The surface we are looking at has two parts: a helical face rich in aromatic and aliphatic side chains, and beside it a stretch of strands and loops. It belongs to a DUF493 domain-containing protein from Flavobacteriales, and our binder, a nanobody of 119 residues, lies across both. Every structure and every change in binding here is computed, with nothing measured at the bench.

Here is the target: MADIVETNHNNPEEFYKSLKEKLESQHNFPEEYLFKFIVPGDSEKITEILRVFDGLKYTLSNRESSKGKYTSVSLQCFVMDADQVIDIYQKVAKIENVMML

And here is the starting nanobody: QGQLVESGGGLVQPGGSLRLSCADAGSIDLLGGMAWYRQAPGKERELVARIRFGGKTDYADFVKGRFTISRDNAKSTLYLQMNSLKPEDTAMYYCARDGADDDGPKLYWGQGTRVTVSA

The two are predicted to dock like this:
């Protein structure tokens, strides 16, 4: 029995590297990419997310959960490559209480 | 969206190792956090390990040092390497992923894979 003590993707650098591979295999950039986030309802988090998208052309759509505790935020954004998608995700990841979908 | 399918469970002696896998076939957009939970007979389902978007990991106190969670985004697969297994690790192990429905954030569950550790 072999004891496997290392994994392929157990730190942030490896996470984004494998994410880049997935994006490049599944997309034909440049193209529209849909970003989906969940934030607490009635929060400044939507504004913080939108600032990450400053200067980009996007279509915003959001919807409150049935009890108003959360908001689903969707941004359809034209992106040039997988690196731009990853840059956006890394910036949004610095915002507390934002769930990536 | 995709269906979570666990595999790799089985019968193992104390001190042994198992590697659990969880495939999320069919979901191209599944980038959120994932986790392993377990449930022993008569007990509540409990977190074993979680890997968040961005690759940060959290482990329950009882498994740190023995278990390692990992994920391969390109293969849409979550892993749990379990070493130095003990009889108290006997449980049904469930894969879970982040998601949302009309009521907000929600975990989506697989059907589980059984791990039995006995002499």

We number each chain sequentially, without an antibody numbering scheme. At the outset, binder L31 in CDR1 and F53 in CDR2 sit on the helical face, while CDR3 reaches over to target I38, S66 and Y70. Each round makes replacements in the running best, which for now is this starting design.

We begin with F53Y in CDR2 and G99E in CDR3. Binder F53 rests against target F15, Y16, Y89 and M100, while G99 grazes target M99 and L101. The variant, set against the running best, is a weaker predicted binder. The tyrosine hydrogen-bonds to target Y16 but trades Y89 for A93, and the glutamate gains nothing. A hydroxyl may suit this greasy patch poorly, though either replacement could be responsible.

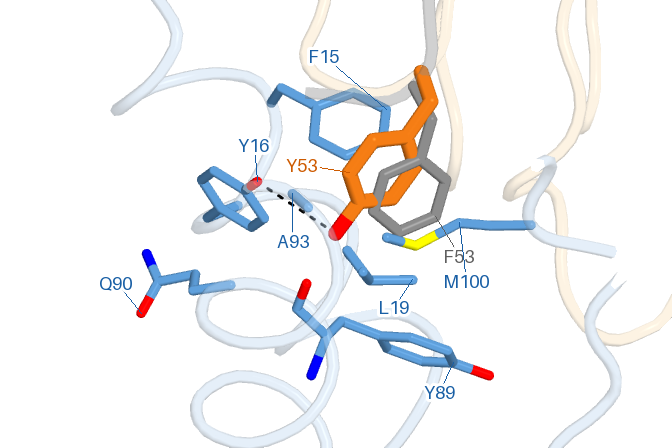
F53Y among target F15, Y16, Y89 and M100, with the old side chain gray, the new one orange and target residues blue. The close-ups each come from a single predicted structure, whose polar contacts are dashed; a bond that most other predictions lack is treated as absent in the text.

Next come L31F in CDR1 and A100P in CDR3. The leucine lies against target L19, K22 and Y89, the alanine against target I38. The predicted affinity trails that of the running best by a wide margin. No reliable pose emerges, so we can only guess that the ring crowds the helices or that proline distorts its loop.

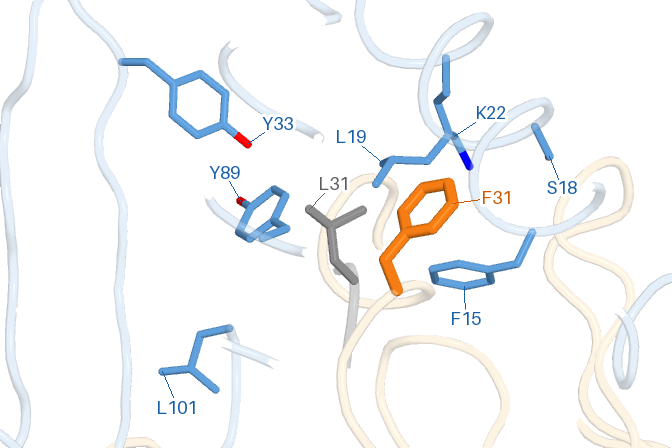
L31F beside target L19, K22 and Y89.

Now take L31N, with G55E in CDR2. Binder L31 has those same neighbours, and G55 brushes target N10 and F15. This variant's modelled binding underperforms the running best. Its placement is uncertain, but both replacements put polar groups near hydrophobic surface, where shedding water could be costly.

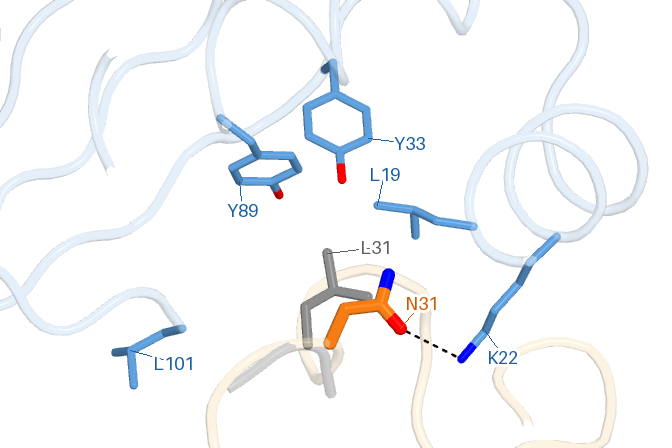
L31N near target L19, Y89 and L101.

We turn to G54D in CDR2 and D103Y in CDR3. The glycine skims target P12, F15 and Y16, and the aspartate hydrogen-bonds to target S66. Once assessed, the binder is predicted to fall far below the running best. There is no dependable pose to inspect; a charge beside aromatic rings and the removal of a polar contact are both plausible costs.

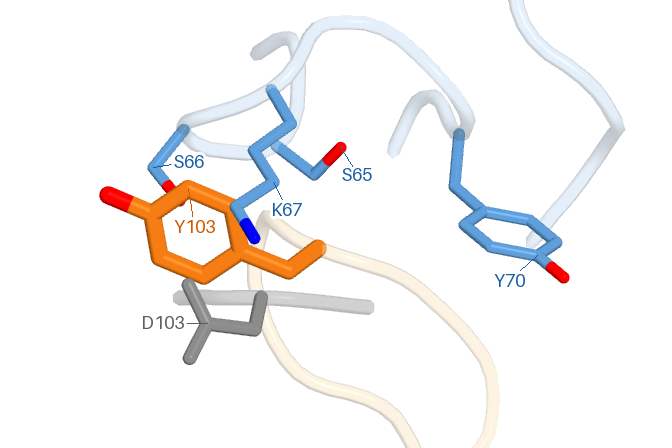
D103Y, laid onto the earlier design's pose, near target S66, K67 and Y70.

What about G54Y with D98N? Binder G54 lies lightly on the helical face, and D98, in CDR3, leans on target M99. Set against the running best, this is a weaker binder in the prediction. The asparagine keeps that contact and the tyrosine reaches target P12 and A93, but the nanobody shifts, and its framework N73 loses a hydrogen bond to the backbone of target F15. Making room for the ring may cost more than it returns.

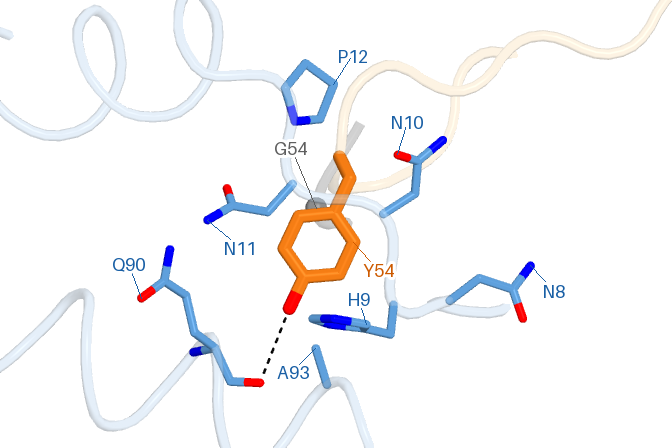
G54Y with target P12, Q90 and A93.

The next round pairs L30Y in CDR1 with P105V in CDR3. Binder L30 just reaches target K22, whereas P105 nestles among target I38, Y70 and M99. The expected affinity lags far behind that of the running best. The pose is unresolved, so contacts cannot tell us why, though proline's compact, rigid ring may be hard to replace.

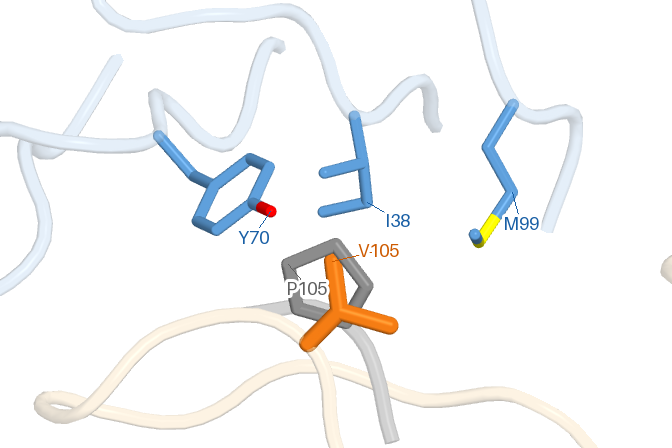
P105V among target I38, Y70 and M99.

Within CDR2, we try I51Y and G55V. The isoleucine glances off target H9, the glycine off target N10 and F15. This variant's computed binding roughly parallels the running best, which we keep. The tyrosine settles against target H9 and F15, while the valine finds no steady partner. In a shifted pose, target K22 gains a hydrogen bond from the backbone of binder A74 and loses one from binder S76, so gains and losses may cancel.

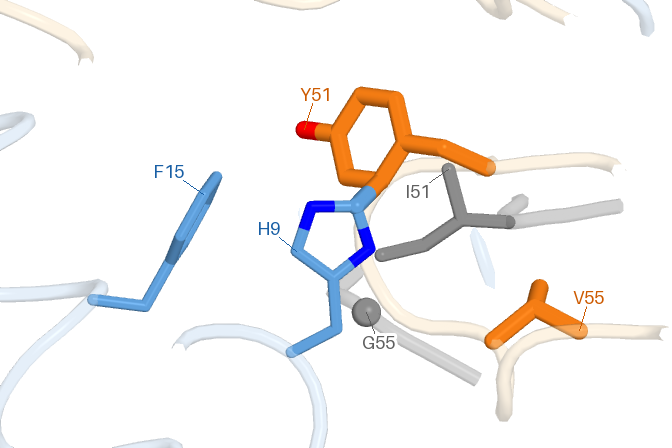
I51Y and G55V with target H9 and F15.

Now F53Y returns, alongside G55T. The phenylalanine sits among the target's helical aromatics, with the glycine at their edge by target N10 and F15. On assessment, the binder is expected to underperform the running best. The threonine meets target N10, N11 and P12, and the tyrosine hydrogen-bonds to the backbone of target Q90 but leaves F15, Y16 and Y89. The pose moves, and binder N73 loses its hydrogen bonds. The new contacts seem a poor exchange for aromatic packing.

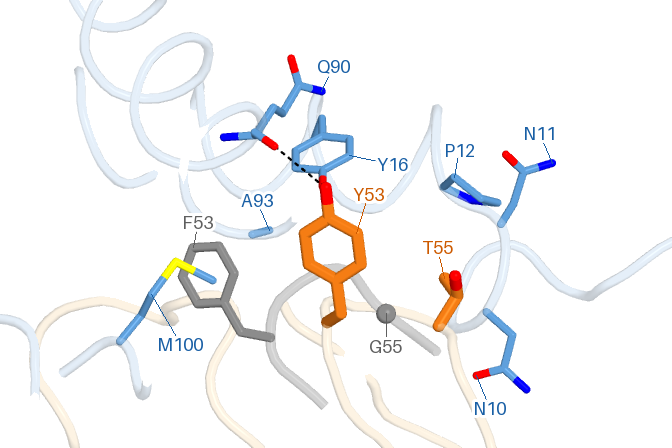
F53Y and G55T with target N10, P12, Q90 and A93.

Consider F53T with D103S, replacing the ring that meets target F15, Y16, Y89 and M100 and the aspartate that bonds to target S66. Beside the running best, the variant is a much weaker predicted binder. It has no trustworthy pose. Threonine is probably too small to fill the ring's place, though the serine may contribute.

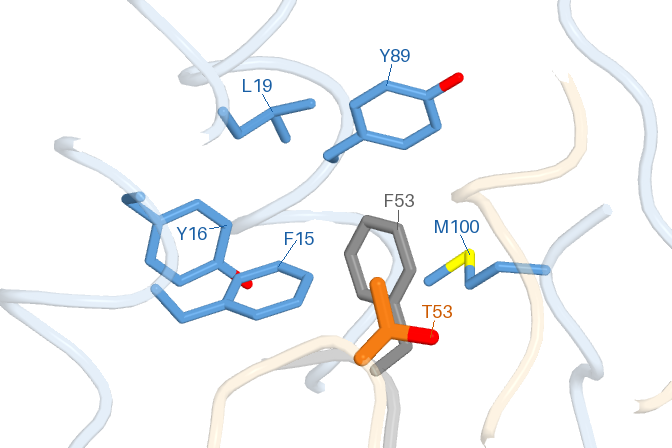
F53T, laid onto the earlier design's pose, among target F15, Y16, Y89 and M100.

We move to D58K in CDR2 and G104F in CDR3. The aspartate has no steady contact, and the glycine only brushes target S65 and Y70. The predicted affinity conferred by this pair exceeds that of the running best, so both are carried forward. The phenylalanine lies against target K67 and Y70, while the lysine stays off the interface. Elsewhere, binder L30 gains target F15 and S18, and binder L31 gains target M100, although some framework hydrogen bonds go. A ring covering the target's tyrosine is the likelier explanation, but the replacements are not separated here.

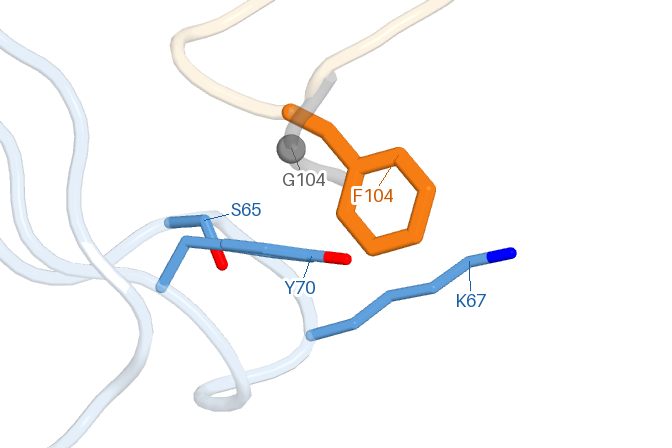
G104F beside target S65, K67 and Y70.

On this new background come G55E and D98S. The glycine is in light contact with target H9, N10 and F15, the aspartate with target M99. The variant's modelled binding falls far short of the running best. No pose is clear enough to explain it. Both rounds with glutamate at binder position 55 fare poorly, hinting that its charge or length is unwelcome.

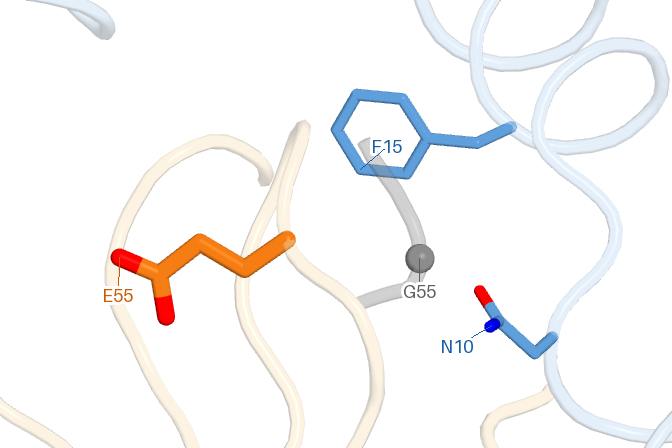
G55E, laid onto the earlier design's pose, near target N10 and F15.

Next are L31G and I51T. Binder L31 now rests on target Y89, M100 and L101, and I51 grazes target H9. When assessed, the binder is predicted to underperform the running best severely. Neither new residue holds a contact. As the pose shifts, binder L30 leaves target F15 and S18, and binder D103 loses the salt bridge it has by now formed with target K36. The missing leucine may help seat the whole interface.

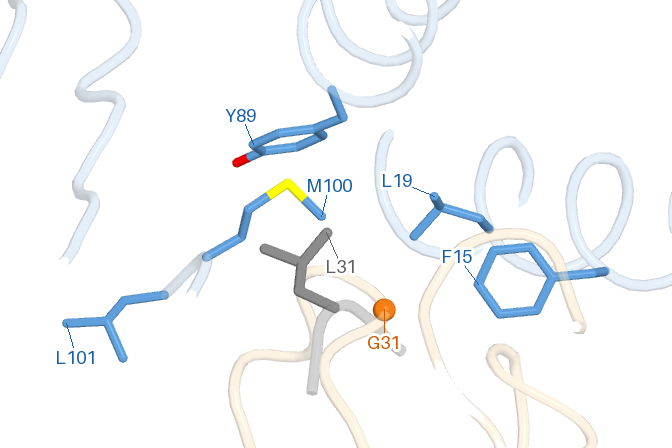
L31G with target Y89, M100 and L101.

In CDR3 we try F104G and P105A. The phenylalanine covers target K67 and Y70, and the proline target I38, Y70 and M99. Compared with the running best, this is a weaker computed binder. The glycine hardly reaches the target, the alanine misses target I38, and binder D103 gives up target K36 and S72 for S66. Together, the two rings may hold the loop where that aspartate can pair with the lysine.

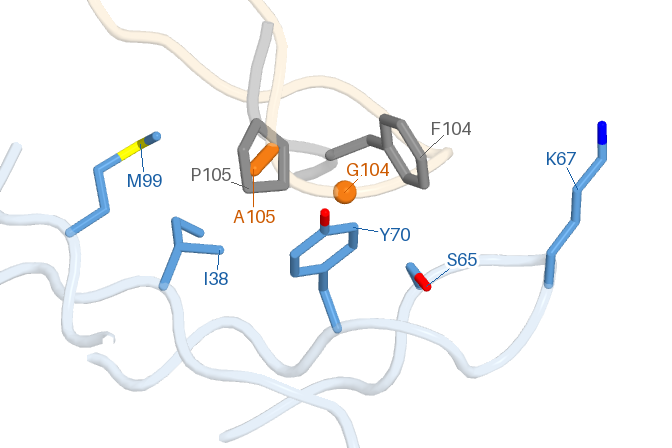
F104G and P105A with target I38, K67, Y70 and M99.

Now we have G32L in CDR1 and G55A in CDR2. The first glycine skims target M100, the second target H9, N10 and F15. The variant's predicted binding outperforms the running best, and we carry both forward. The leucine makes only glancing contact with target M99, M100 and L101, while the alanine tucks against target N10 and F15. Its methyl group may fill a small gap, and losing glycines may steady both loops; the credit belongs to the pair.

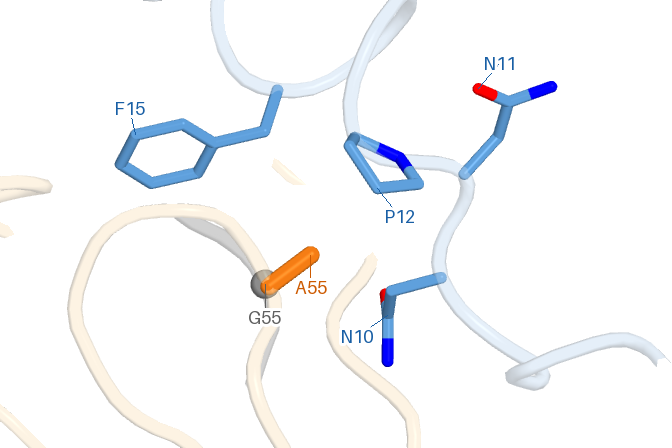
G55A beside target N10 and F15.

From there we try L31Y and P105V. The leucine touches target Y89, M100 and L101, the proline target I38, Y70 and M99. Assessed in turn, this binder is expected to underperform the running best. The tyrosine moves over to target F15, S18, L19 and K22, hydrogen-bonding to S18, and binder L30 loses its place there. In the shifted pose, the valine rests only on target L101. The larger ring seems to displace its neighbour.

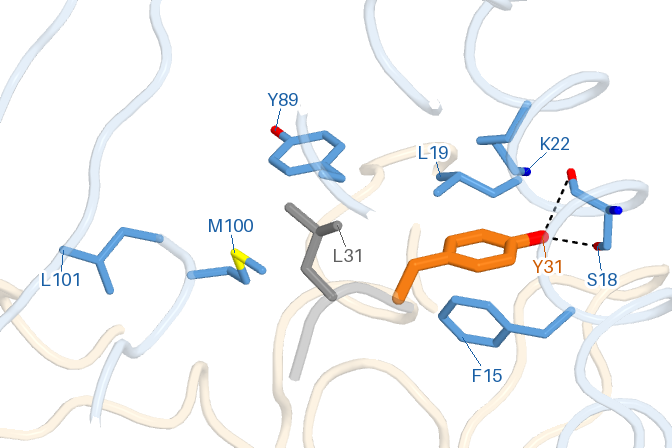
L31Y with target F15, S18, L19 and K22.

Within CDR1, take S27Y and L30R. The serine has no stable partner, and the leucine lies along target F15, S18 and L19. The computed affinity trails that of the running best. The tyrosine reaches target K22. The arginine keeps much of the packing and hydrogen-bonds to target S18, but brings its positive charge close to that same K22. Repulsion is a plausible cost, and binder I51 also loses contact with target N10.

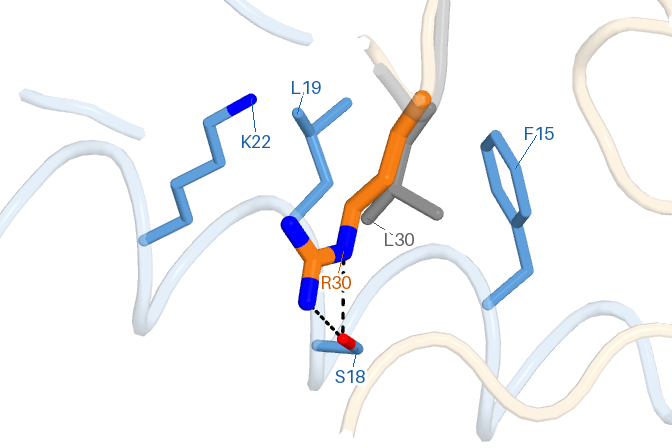
L30R beside target F15, S18, L19 and K22.

Then come A55G and, in CDR3, K106G. The alanine sits against target N10 and F15; the lysine has no lasting contact. Set against the running best, the variant is a far weaker predicted binder. Binder G55 merely brushes target H9 and N10, the pose moves, and binder L31 takes over target F15 and L19 from binder L30. That fits a useful methyl group at position 55, although a looser CDR3 could matter too.

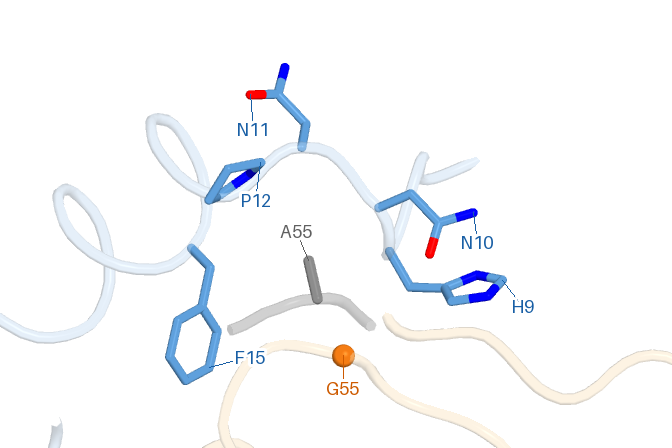
A55G near target H9, N10 and F15.

Back in CDR3, we try A100F and P105K. The alanine now touches target L101, and the proline still occupies its niche of target I38, Y70 and M99. The modelled affinity falls far behind that of the running best. The phenylalanine retains target L101, but the lysine keeps only Y70, and in the shifted pose binder D103 loses its bonds to target K36 and S72. A long, charged chain probably fits this hydrophobic niche poorly.

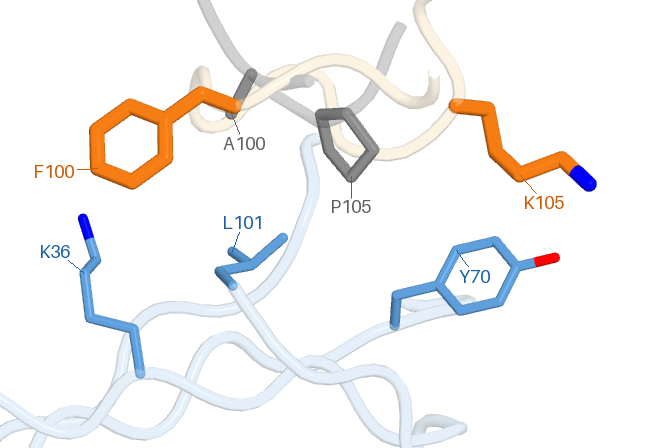
A100F and P105K with target K36, Y70 and L101, the old binder laid onto the new pose.

Now consider A55F with G99M. The alanine meets target N10 and F15, and the glycine grazes the target's own M99. The variant's predicted binding greatly underperforms the running best. The new methionine adds no contact, and the phenylalanine trades target F15 for P12. The nanobody shifts, pulling its L30 off the helix, which suggests that position 55 has too little room for a ring.

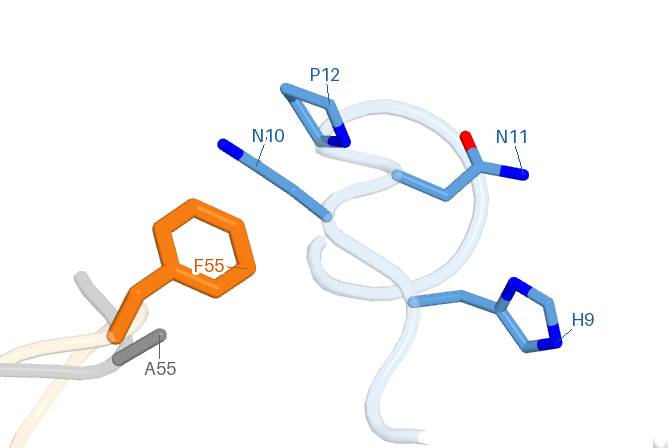
A55F with target N10 and P12, the old binder laid onto the new pose.

The best design overall therefore carries G32L, G55A, D58K and G104F. It is predicted to bind far better than the start, with a confidently modelled interface.

Here is its sequence: QGQLVESGGGLVQPGGSLRLSCADAGSIDLLLGMAWYRQAPGKERELVARIRFGAKTKYADFVKGRFTISRDNAKSTLYLQMNSLKPEDTAMYYCARDGADDDFPKLYWGQGTRVTVSA

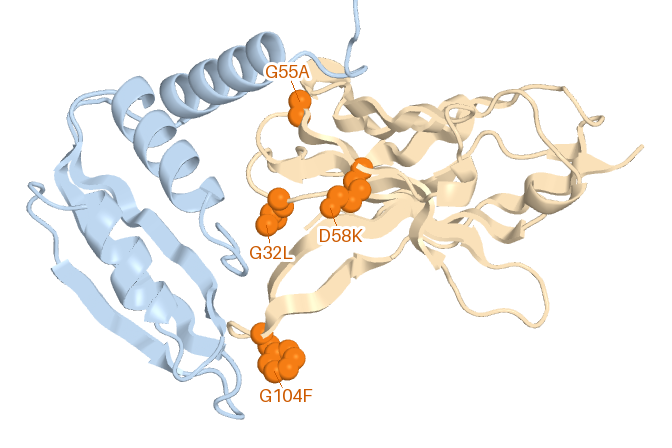
The whole final complex, with the target pale blue, the binder pale orange and the side chains that differ from the start as orange spheres.

So what does this target want? Since the replacements come in pairs, our reading of any single position is an inference. On the helical face, the predictions favor hydrophobic side chains of matched size: binder L30 against target F15, S18 and L19, binder L31 against target Y89 and the neighbouring M100 and L101, and binder F53 among target F15, Y16 and Y89. At the edge, they favor a small alanine at binder position 55, beside target N10 and F15, in company with leucine at binder position 32.

Over the strands, they favor binder F104 against target K69 and Y70, binder P105 among target I38, Y70 and M99, and an acidic binder D103 pairing with target K36 and hydrogen-bonding to S72.

In the binder, they argue against a positive charge at 30, aromatic, polar or missing side chains at 31, a hydroxyl at 53, aspartate or tyrosine at 54, glutamate or a large ring at 55, and giving up proline at 105. Above all, the predictions favor added packing that leaves the nanobody seated where it is.